Q: Which surface of the target does this nanobody cover?

A: A helix face, the strand edge beside it and the acidic C-terminal tail of the bacterial UPF0102 protein H6739_17120. Every structure and outcome here is computed, with no experimental check.

Q: The target sequence is: MPSARRRAAYRAGLDAEERVAEHLEAAGWRIIARRWRGGRGELDLIARDGSRLRFVEVKLRQPGDPVGLECVSGHKLRRLRSAAEAFLMGYDGPLREACLMVALVEPGPDGVAIHLLDDPD

The starting nanobody is: EVQLLESGGGLVQAGDSLRLSCAASGRTSRILSYGWFRQAPGKEREFVAAITWFRGSTYYADSVKGRFTISRDNAKNTVYLQMNSLKPEDTAIYYCAANSRWVFDDDSDESDFKYWGQGTQVTVSS

Computed backbone of the complex, before any changes:
Amino acid sequence: MPSARRRAAYRAGLDAEERVAEHLEAAGWRIIARRWRGGRGELDLIARDGSRLRFVEVKLRQPGDPVGLECVSGHKLRRLRSAAEAFLMGYDGPLREACLMVALVEPGPDGVAIHLLDDPD
Amino acid sequence: EVQLLESGGGLVQAGDSLRLSCAASGRTSRILSYGWFRQAPGKEREFVAAITWFRGSTYYADSVKGRFTISRDNAKNTVYLQMNSLKPEDTAIYYCAANSRWVFDDDSDESDFKYWGQGTQVTVSS
Repeated sequence: MPSARRRAAYRAGLDAEERVAEHLEAAGWRIIARRWRGGRGELDLIARDGSRLRFVEVKLRQPGDPVGLECVSGHKLRRLRSAAEAFLMGYDGPLREACLMVALVEPGPDGVAIHLLDDPD
Repeated sequence: EVQLLESGGGLVQAGDSLRLSCAASGRTSRILSYGWFRQAPGKEREFVAAITWFRGSTYYADSVKGRFTISRDNAKNTVYLQMNSLKPEDTAIYYCAANSRWVFDDDSDESDFKYWGQGTQVTVSS
């Protein structure tokens, strides 16, 4: 049986993903896929706003974690790109631009804070 | 941060060819698109060409299609603009641009790109 800690971590990941999806929808994005598998990876969410796409990695931030896309390892980044490229190969909707996005979920005293990073510095 | 440095500009005659280079340095591993823009005196900066890290996709403004070719050398973190059959109306400052986004549009504008070089002058005499 998986440990209670592993089940709690799994559920926290699913809850964070749903909070990010709600956050994106409130900002005008449409969620067009969840846990999409392709290429050599998986995308937590895919969001669309007109002719723009975002390939979203949801990350629960721990104290001391790096900010921006640096919080995603080079190996993970290549897998996310591979999955995004596989999605783009089959996408026939309007498209002017797309990017990877990291949604950082930080627990705090008033619930969670969500930071969307679609243009890392 | 990303720094872009253009080179290869100069004075040429109509009909000549010229090759611009743009060397990228800094955090270049996240760059997914490069572009070239140009600005003639008294005009707004306009899109010239883009290259996107997706199946080698390239995009061109109508005014340069068939004459200009954008390419990249990932080992050198350098992007090139080969300009053939130059015309006096190609006279401009040429800017290299980059972003961490895939760009799929022949009509991109400067808001699609985050990082910019300082430009290199190209002058085409008749």

How are variants compared?

A: Each step is judged against the reference, the best design so far, initially the starting nanobody. Numbering runs sequentially along each chain, without an antibody scheme. Substitutions are always in the binder.

Q: In CDR3, W102 nestles among target F55, A84, L88 and L100, F104 lies against target L88 and L95, K114 pairs with target D121, and Y115 grazes it. Any binding benefit from W102→F + F104→K + K114→H + Y115→R?

A: None, it's a large predicted liability, with no reliable placement on the target. Shrinking one aromatic and charging another probably undermines the hydrophobic contact, though neither is tested alone.

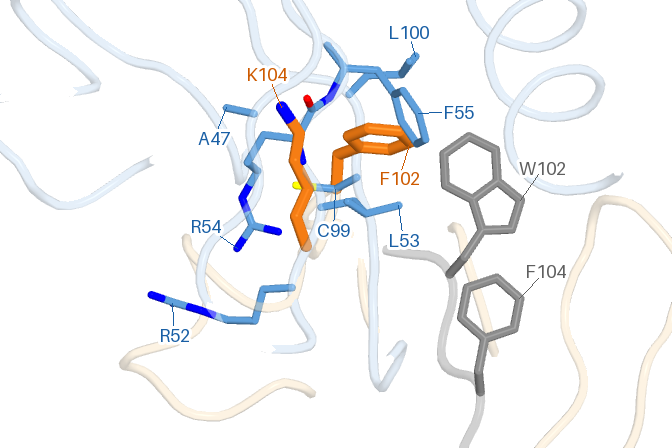
W102→F + F104→K overlaid on the reference pose near target F55, C99 and L100, with old side chains gray, new ones orange and target residues blue. Here and below, any dashes link polar atoms that lie close in one sampled model; some don't hold up in repeat predictions, and the text doesn't count them.

Q: S29 in CDR1 makes a backbone hydrogen bond to target R81, and W53 in CDR2 brushes target E85. Does S29→Y + W53→S do anything to binding at all?

A: Yes, it strengthens predicted binding and becomes the reference. Y29 keeps the bond and reaches target L77, while W102 gains a hydrogen bond to target E85. Covering the leucine plausibly helps, though removing the underused tryptophan may too.

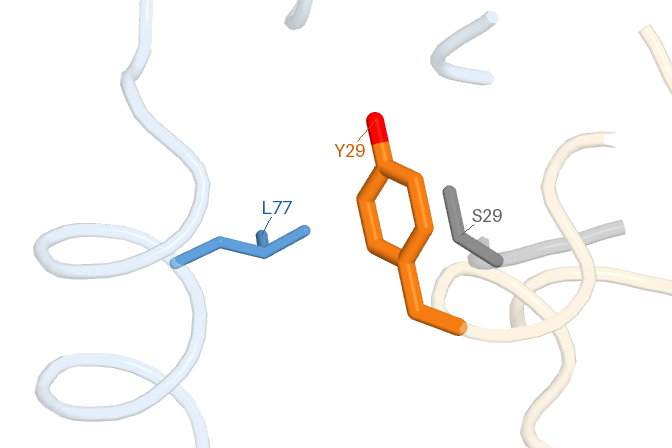
S29→Y beside target L77.

Q: R101 forms salt bridges with target E97 and D118, and Y115 hydrogen-bonds to target D121. R55 and S100 skim target M89 and C99, respectively. What's the likely effect of R55→Q + S100→Y + R101→Q + Y115→R?

A: Likely a large loss in binding, and no dependable pose emerges. Neutral glutamine cannot replace arginine's salt bridges, which may be part of the cause.

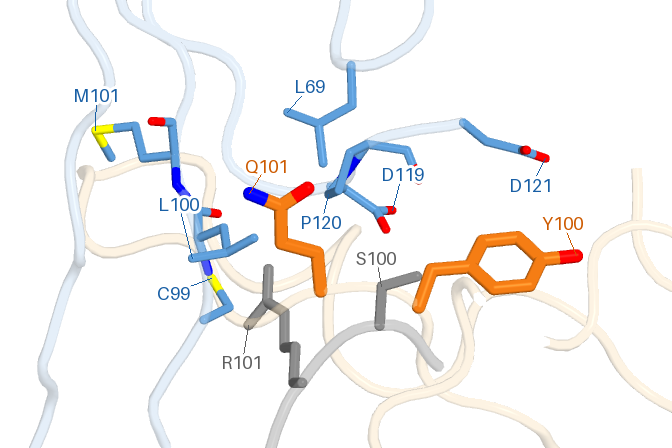
R101→Q + S100→Y overlaid on the reference pose near target C99, L100 and D119.

Q: F54 rests on target E85, L88 and M89, and F104 on target L88 and L95. I31 and S100 lightly touch target R81 and C99, respectively. Any binding benefit from I31→F + F54→L + S100→G + F104→D?

A: None, predicted binding is far weaker and the binder shifts. F31 takes over target L88 and M89, L54 moves to target L95 through E97, and D104 retains only a backbone bond to target R96. Aspartate seems a poor cover for leucines.

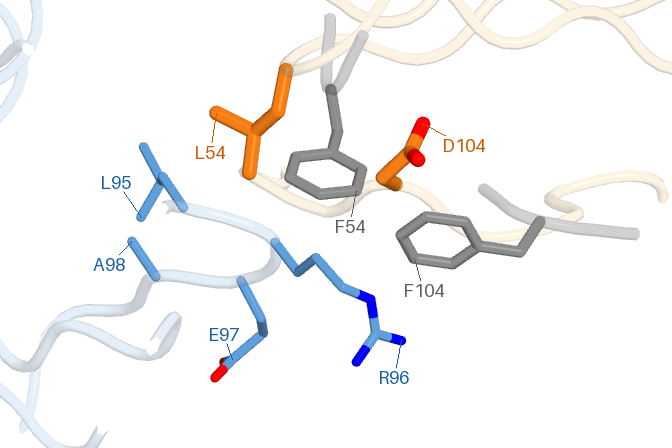
F54→L + F104→D by target L95, R96 and E97, with the old binder overlaid on the new pose.

Q: L32 leans on target R81, F54 on target E85, L88 and M89, and D105 on target R96, while S57 has no steady partner. Does L32→F + F54→V + S57→R + D105→S do anything to binding at all?

A: Yes, it strengthens binding in the model and becomes the reference. F32 also reaches target L100, V54 still covers target L88 and M89, R57 hydrogen-bonds to that leucine's backbone, and S105 to target R96. R30 gains a salt bridge with target D121, and S53 a hydrogen bond to target E85. The fit seems fuller, but the credit cannot be divided.

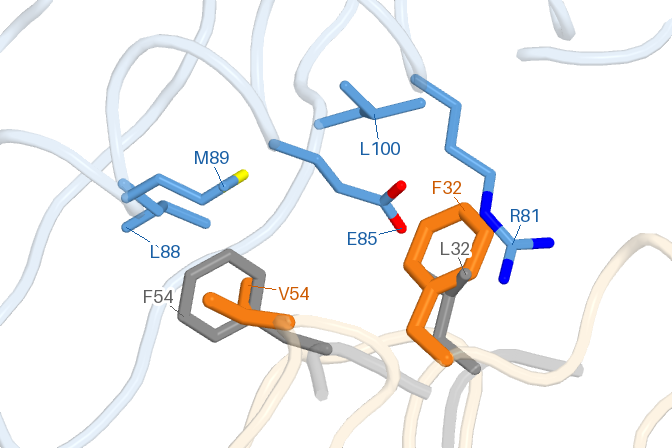
F54→V + L32→F among target R81, L88, M89 and L100.

Q: V54 covers target L88 and M89, R101 pairs with target E97 and D118, and S105 and Y115 hydrogen-bond to target R96 and D121, respectively. What's the likely effect of V54→R + R101→A + S105→R + Y115→R?

A: Likely a steep loss, without a credible pose. Positive charge probably leaves the place that suits it and arrives beside hydrophobic residues and a target arginine.

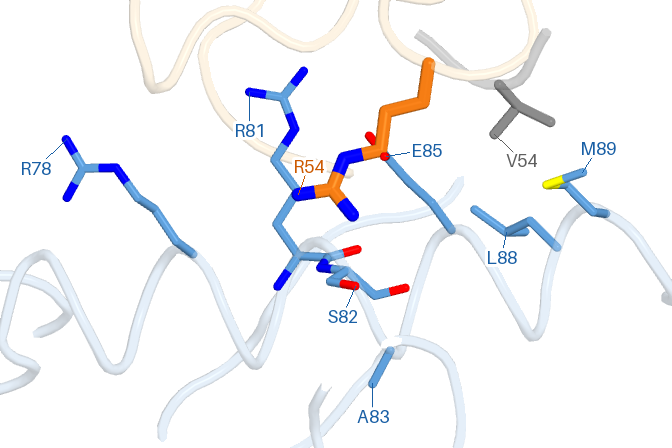
V54→R overlaid on the reference pose near target E85, L88 and M89.

Q: F104 covers target L88 and L95 and bonds backbone to backbone with target R96, which S105 also hydrogen-bonds. Any binding benefit from F104→I + S105→P?

A: None, it's a major predicted liability, leaving the placement uncertain. Isoleucine offers less surface than the ring, and proline may distort the loop where it meets the target strand.

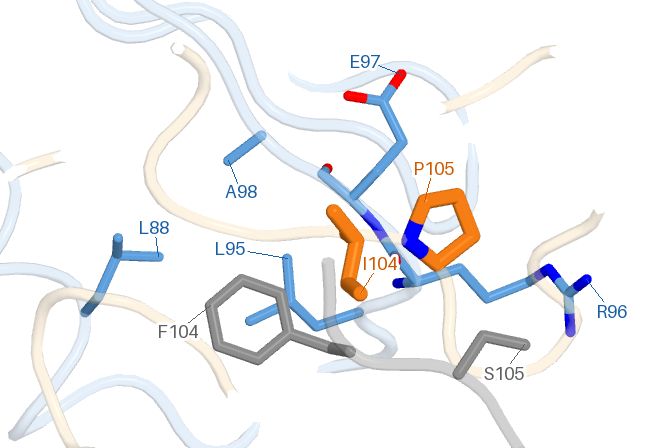
F104→I + S105→P overlaid on the reference pose near target L88, L95 and R96.

Q: R30 pairs with target D121, F32 lies on target R81 and L100, S100 grazes target C99, and F113 has no steady contact. Does R30→S + F32→N + S100→T + F113→Y do anything to binding at all?

A: Yes, it weakens predicted binding. N32 hydrogen-bonds to target R81 and T100 to target D119, while Y113 adds no contact. The new bonds apparently fail to repay the lost salt bridge and aromatic packing.

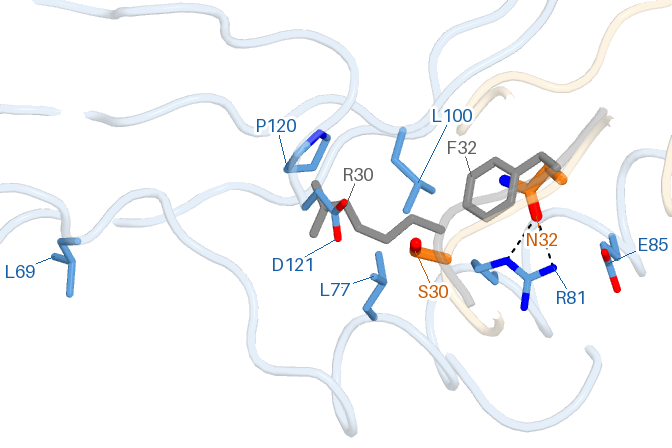
R30→S + F32→N near target R81, L100 and D121.

Q: N99 has no steady target contact, and S100 grazes target C99. What's the likely effect of N99→S + S100→T?

A: Likely a gain in binding, and this becomes the reference. T100 hydrogen-bonds to and presses against target D119, which now also pairs with R101. Threonine's hydroxyl and methyl plausibly suit this spot, although S99, still without a partner, could help indirectly. The previous step may have masked a useful substitution.

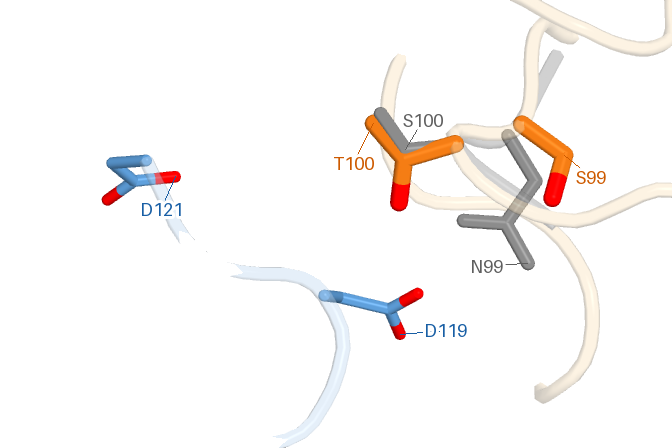
S100→T + N99→S near target D119 and D121.

Q: V54 sits against target E85, L88 and M89, and T100 holds target D119. Any binding benefit from V54→H + T100→H?

A: None, it's a large predicted setback. The binder shifts, neither histidine finds a steady partner, and Y29 and I31 lose their backbone bonds to target R81. Histidine may be too polar for the first site or too bulky for the second.

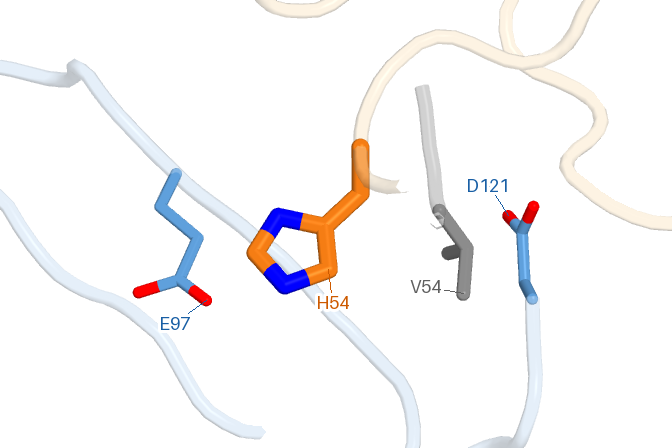
V54→H near target E97 and D121, with the old binder overlaid on the new pose.

Q: F32 touches target R81 and L100, W102 fits between helix and strand and hydrogen-bonds to target E85, F104 covers target L88 and L95, and S105 bonds to target R96. Does F32→L + W102→M + F104→I + S105→G do anything to binding at all?

A: Yes, it sharply weakens predicted binding, and no trustworthy pose remains. The replacements for the rings are still hydrophobic, which suggests that size and shape matter too.

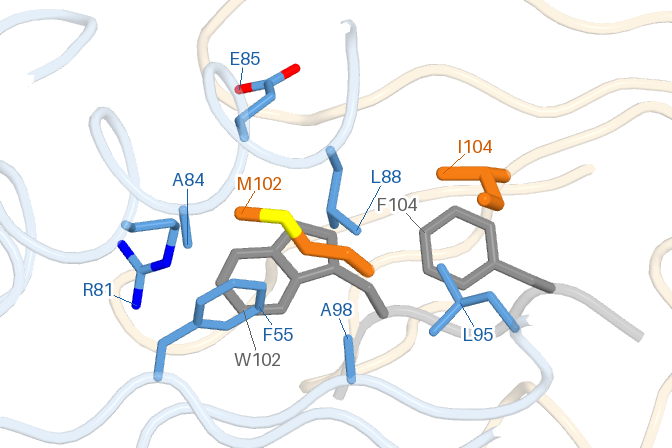
W102→M + F104→I near target F55, A84, L88 and L95.

Q: T100 bonds to target D119, and R101 bridges target E97 and D119. What's the likely effect of T100→Y + R101→H?

A: Likely a large loss, with no settled pose. Histidine is shorter than arginine and mostly uncharged, so it probably cannot span those acids, and tyrosine may crowd the tail.

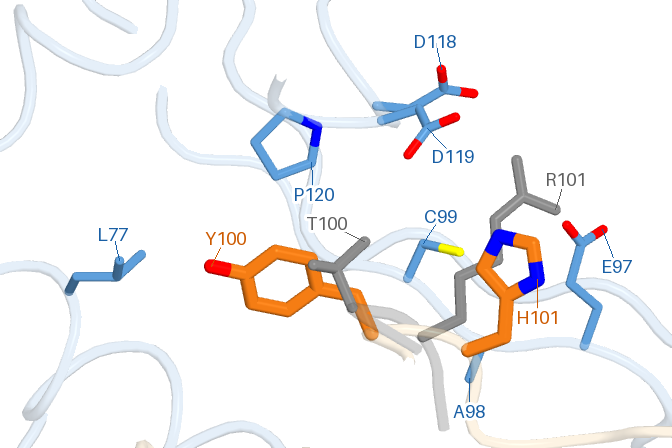
R101→H + T100→Y near target E97, D118 and D119.

Q: S105 hydrogen-bonds to target R96, and D107 forms a salt bridge with it. Any binding benefit from S105→F + D107→G?

A: None, it's a predicted liability. F105 lies against target R96, G107 loses contact, and R101 lets go of target D119. That arginine seems better served by polar partners than by a ring.

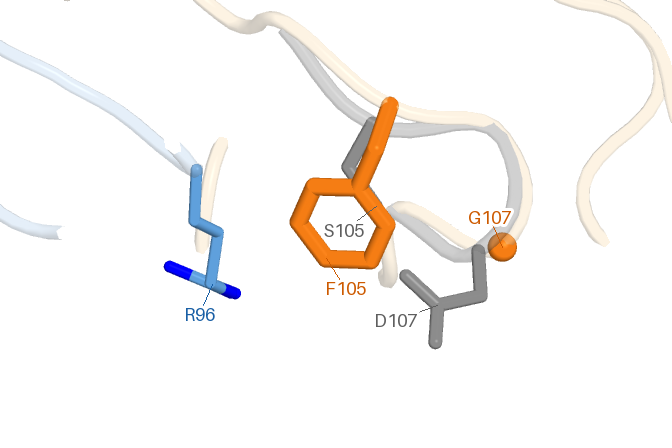
S105→F + D107→G beside target R96.

Q: T28 brushes target R81, I31 bonds to it through the backbone, R30 pairs with target D121, and F104 covers target L88 and L95. Does T28→D + R30→E + I31→S + F104→E do anything to binding at all?

A: Yes, it greatly weakens modelled binding. S31 adds a hydrogen bond to target R81, but D28 and E30 find no partner, E104 loses target L88, and Y29 leaves target L77. Acids probably suit neither the acidic tail nor the leucines.

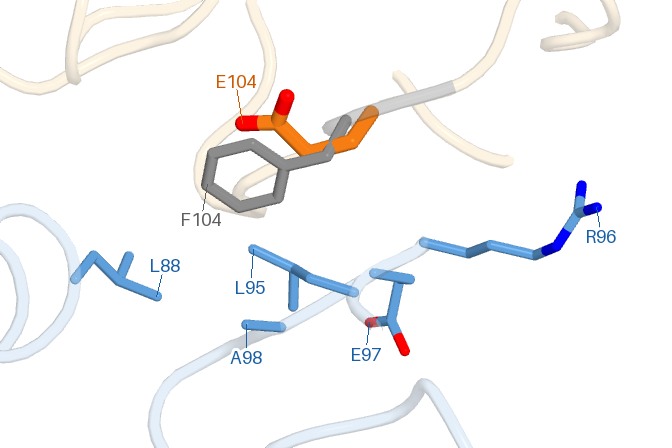
F104→E near target L88, L95 and R96.

Q: Y29 lies along target G74, L77 and R78, and R55 touches target M89. What's the likely effect of Y29→F + R55→G?

A: Likely a severe loss, with no convincing placement. The contacts don't explain it well, since phenylalanine keeps the ring, though glycine might loosen CDR2.

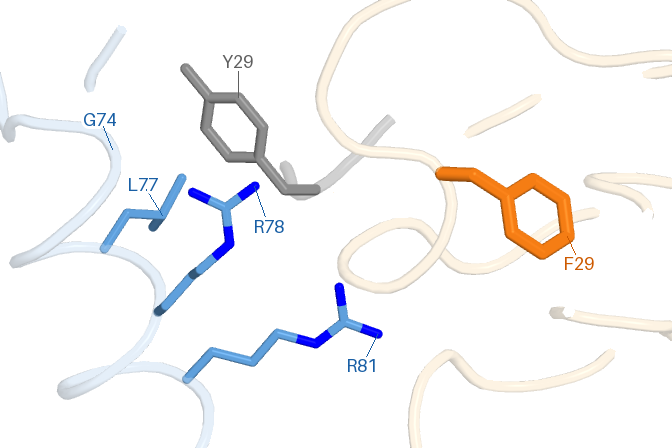
Y29→F overlaid on the reference pose near target G74, L77 and R78.

Q: I31 makes a backbone bond to target R81, and D107 pairs with target R96. Any binding benefit from I31→L + D107→N?

A: None, it's a large predicted liability, and the pose becomes unreliable. Asparagine forfeits the charge, but that alone hardly explains it, since the variant with glycine there fares less badly.

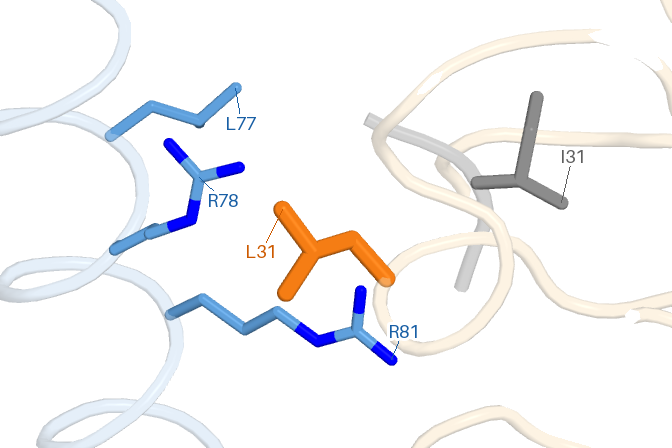
I31→L overlaid on the reference pose near target L77, R78 and R81.

Q: I31 and F32 engage target R81, S53 bonds to target E85, and F104 pairs its backbone with target R96. Does I31→P + F32→I + S53→R + F104→P do anything to binding at all?

A: Yes, it greatly weakens predicted binding, and no clear pose is found. Proline lacks an amide hydrogen and restricts the chain, so it could disrupt either backbone contact.

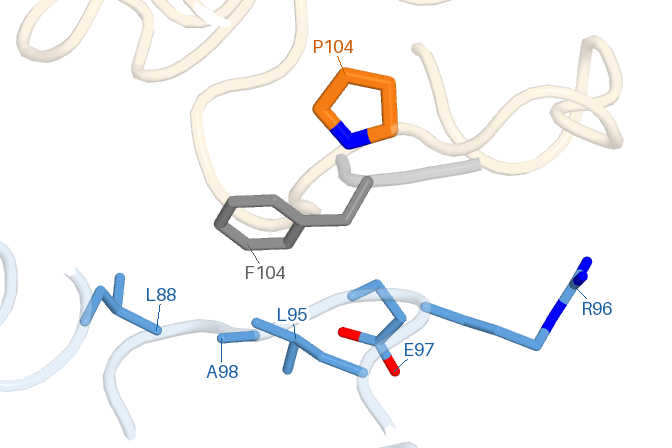
F104→P overlaid on the reference pose near target L88, L95 and R96.

Q: Which design comes out best overall?

A: The one carrying S29→Y + L32→F + W53→S + F54→V + S57→R + N99→S + S100→T + D105→S. It is predicted to bind far better than the start, with a confidently modelled interface.

Its sequence is: EVQLLESGGGLVQAGDSLRLSCAASGRTYRIFSYGWFRQAPGKEREFVAAITSVRGRTYYADSVKGRFTISRDNAKNTVYLQMNSLKPEDTAIYYCAASTRWVFSDDSDESDFKYWGQGTQVTVSS

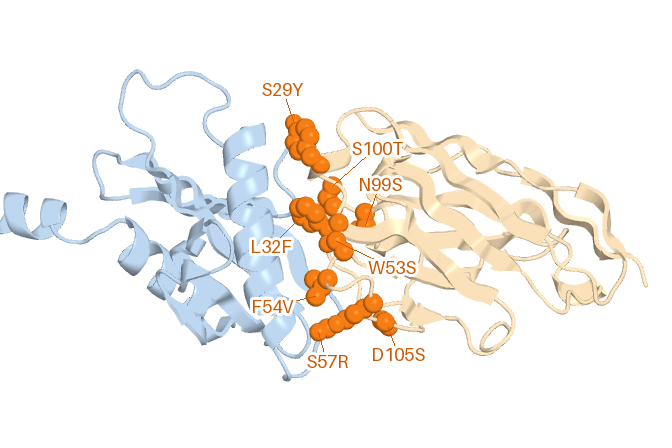
The whole final complex, with the target pale blue, the binder pale orange and side chains that differ from the start as orange spheres.

Q: What does this target want from a binder?

A: The predictions favor an aromatic core, with binder W102 between helix and strand and F104 over target L88 and L95, their backbones bonded to target A98 and R96. Around it they favor tyrosine at binder position 29 against target L77, phenylalanine at 32 reaching target L100, and a hydrophobic residue such as valine at 54 on target L88 and M89.

At the rim they favor matched charges, with binder R101 facing target E97 and D119, R30 and K114 facing target D121, and D107 facing target R96. Small hydroxyl side chains suit binder positions 53, 100 and 105.

They disfavor shrinking the core aromatics, removing those salt bridges, placing charge against the leucines, adding bulk at binder position 100 and putting proline near the backbone bonds. Since every step combines substitutions, each single-position preference remains an inference.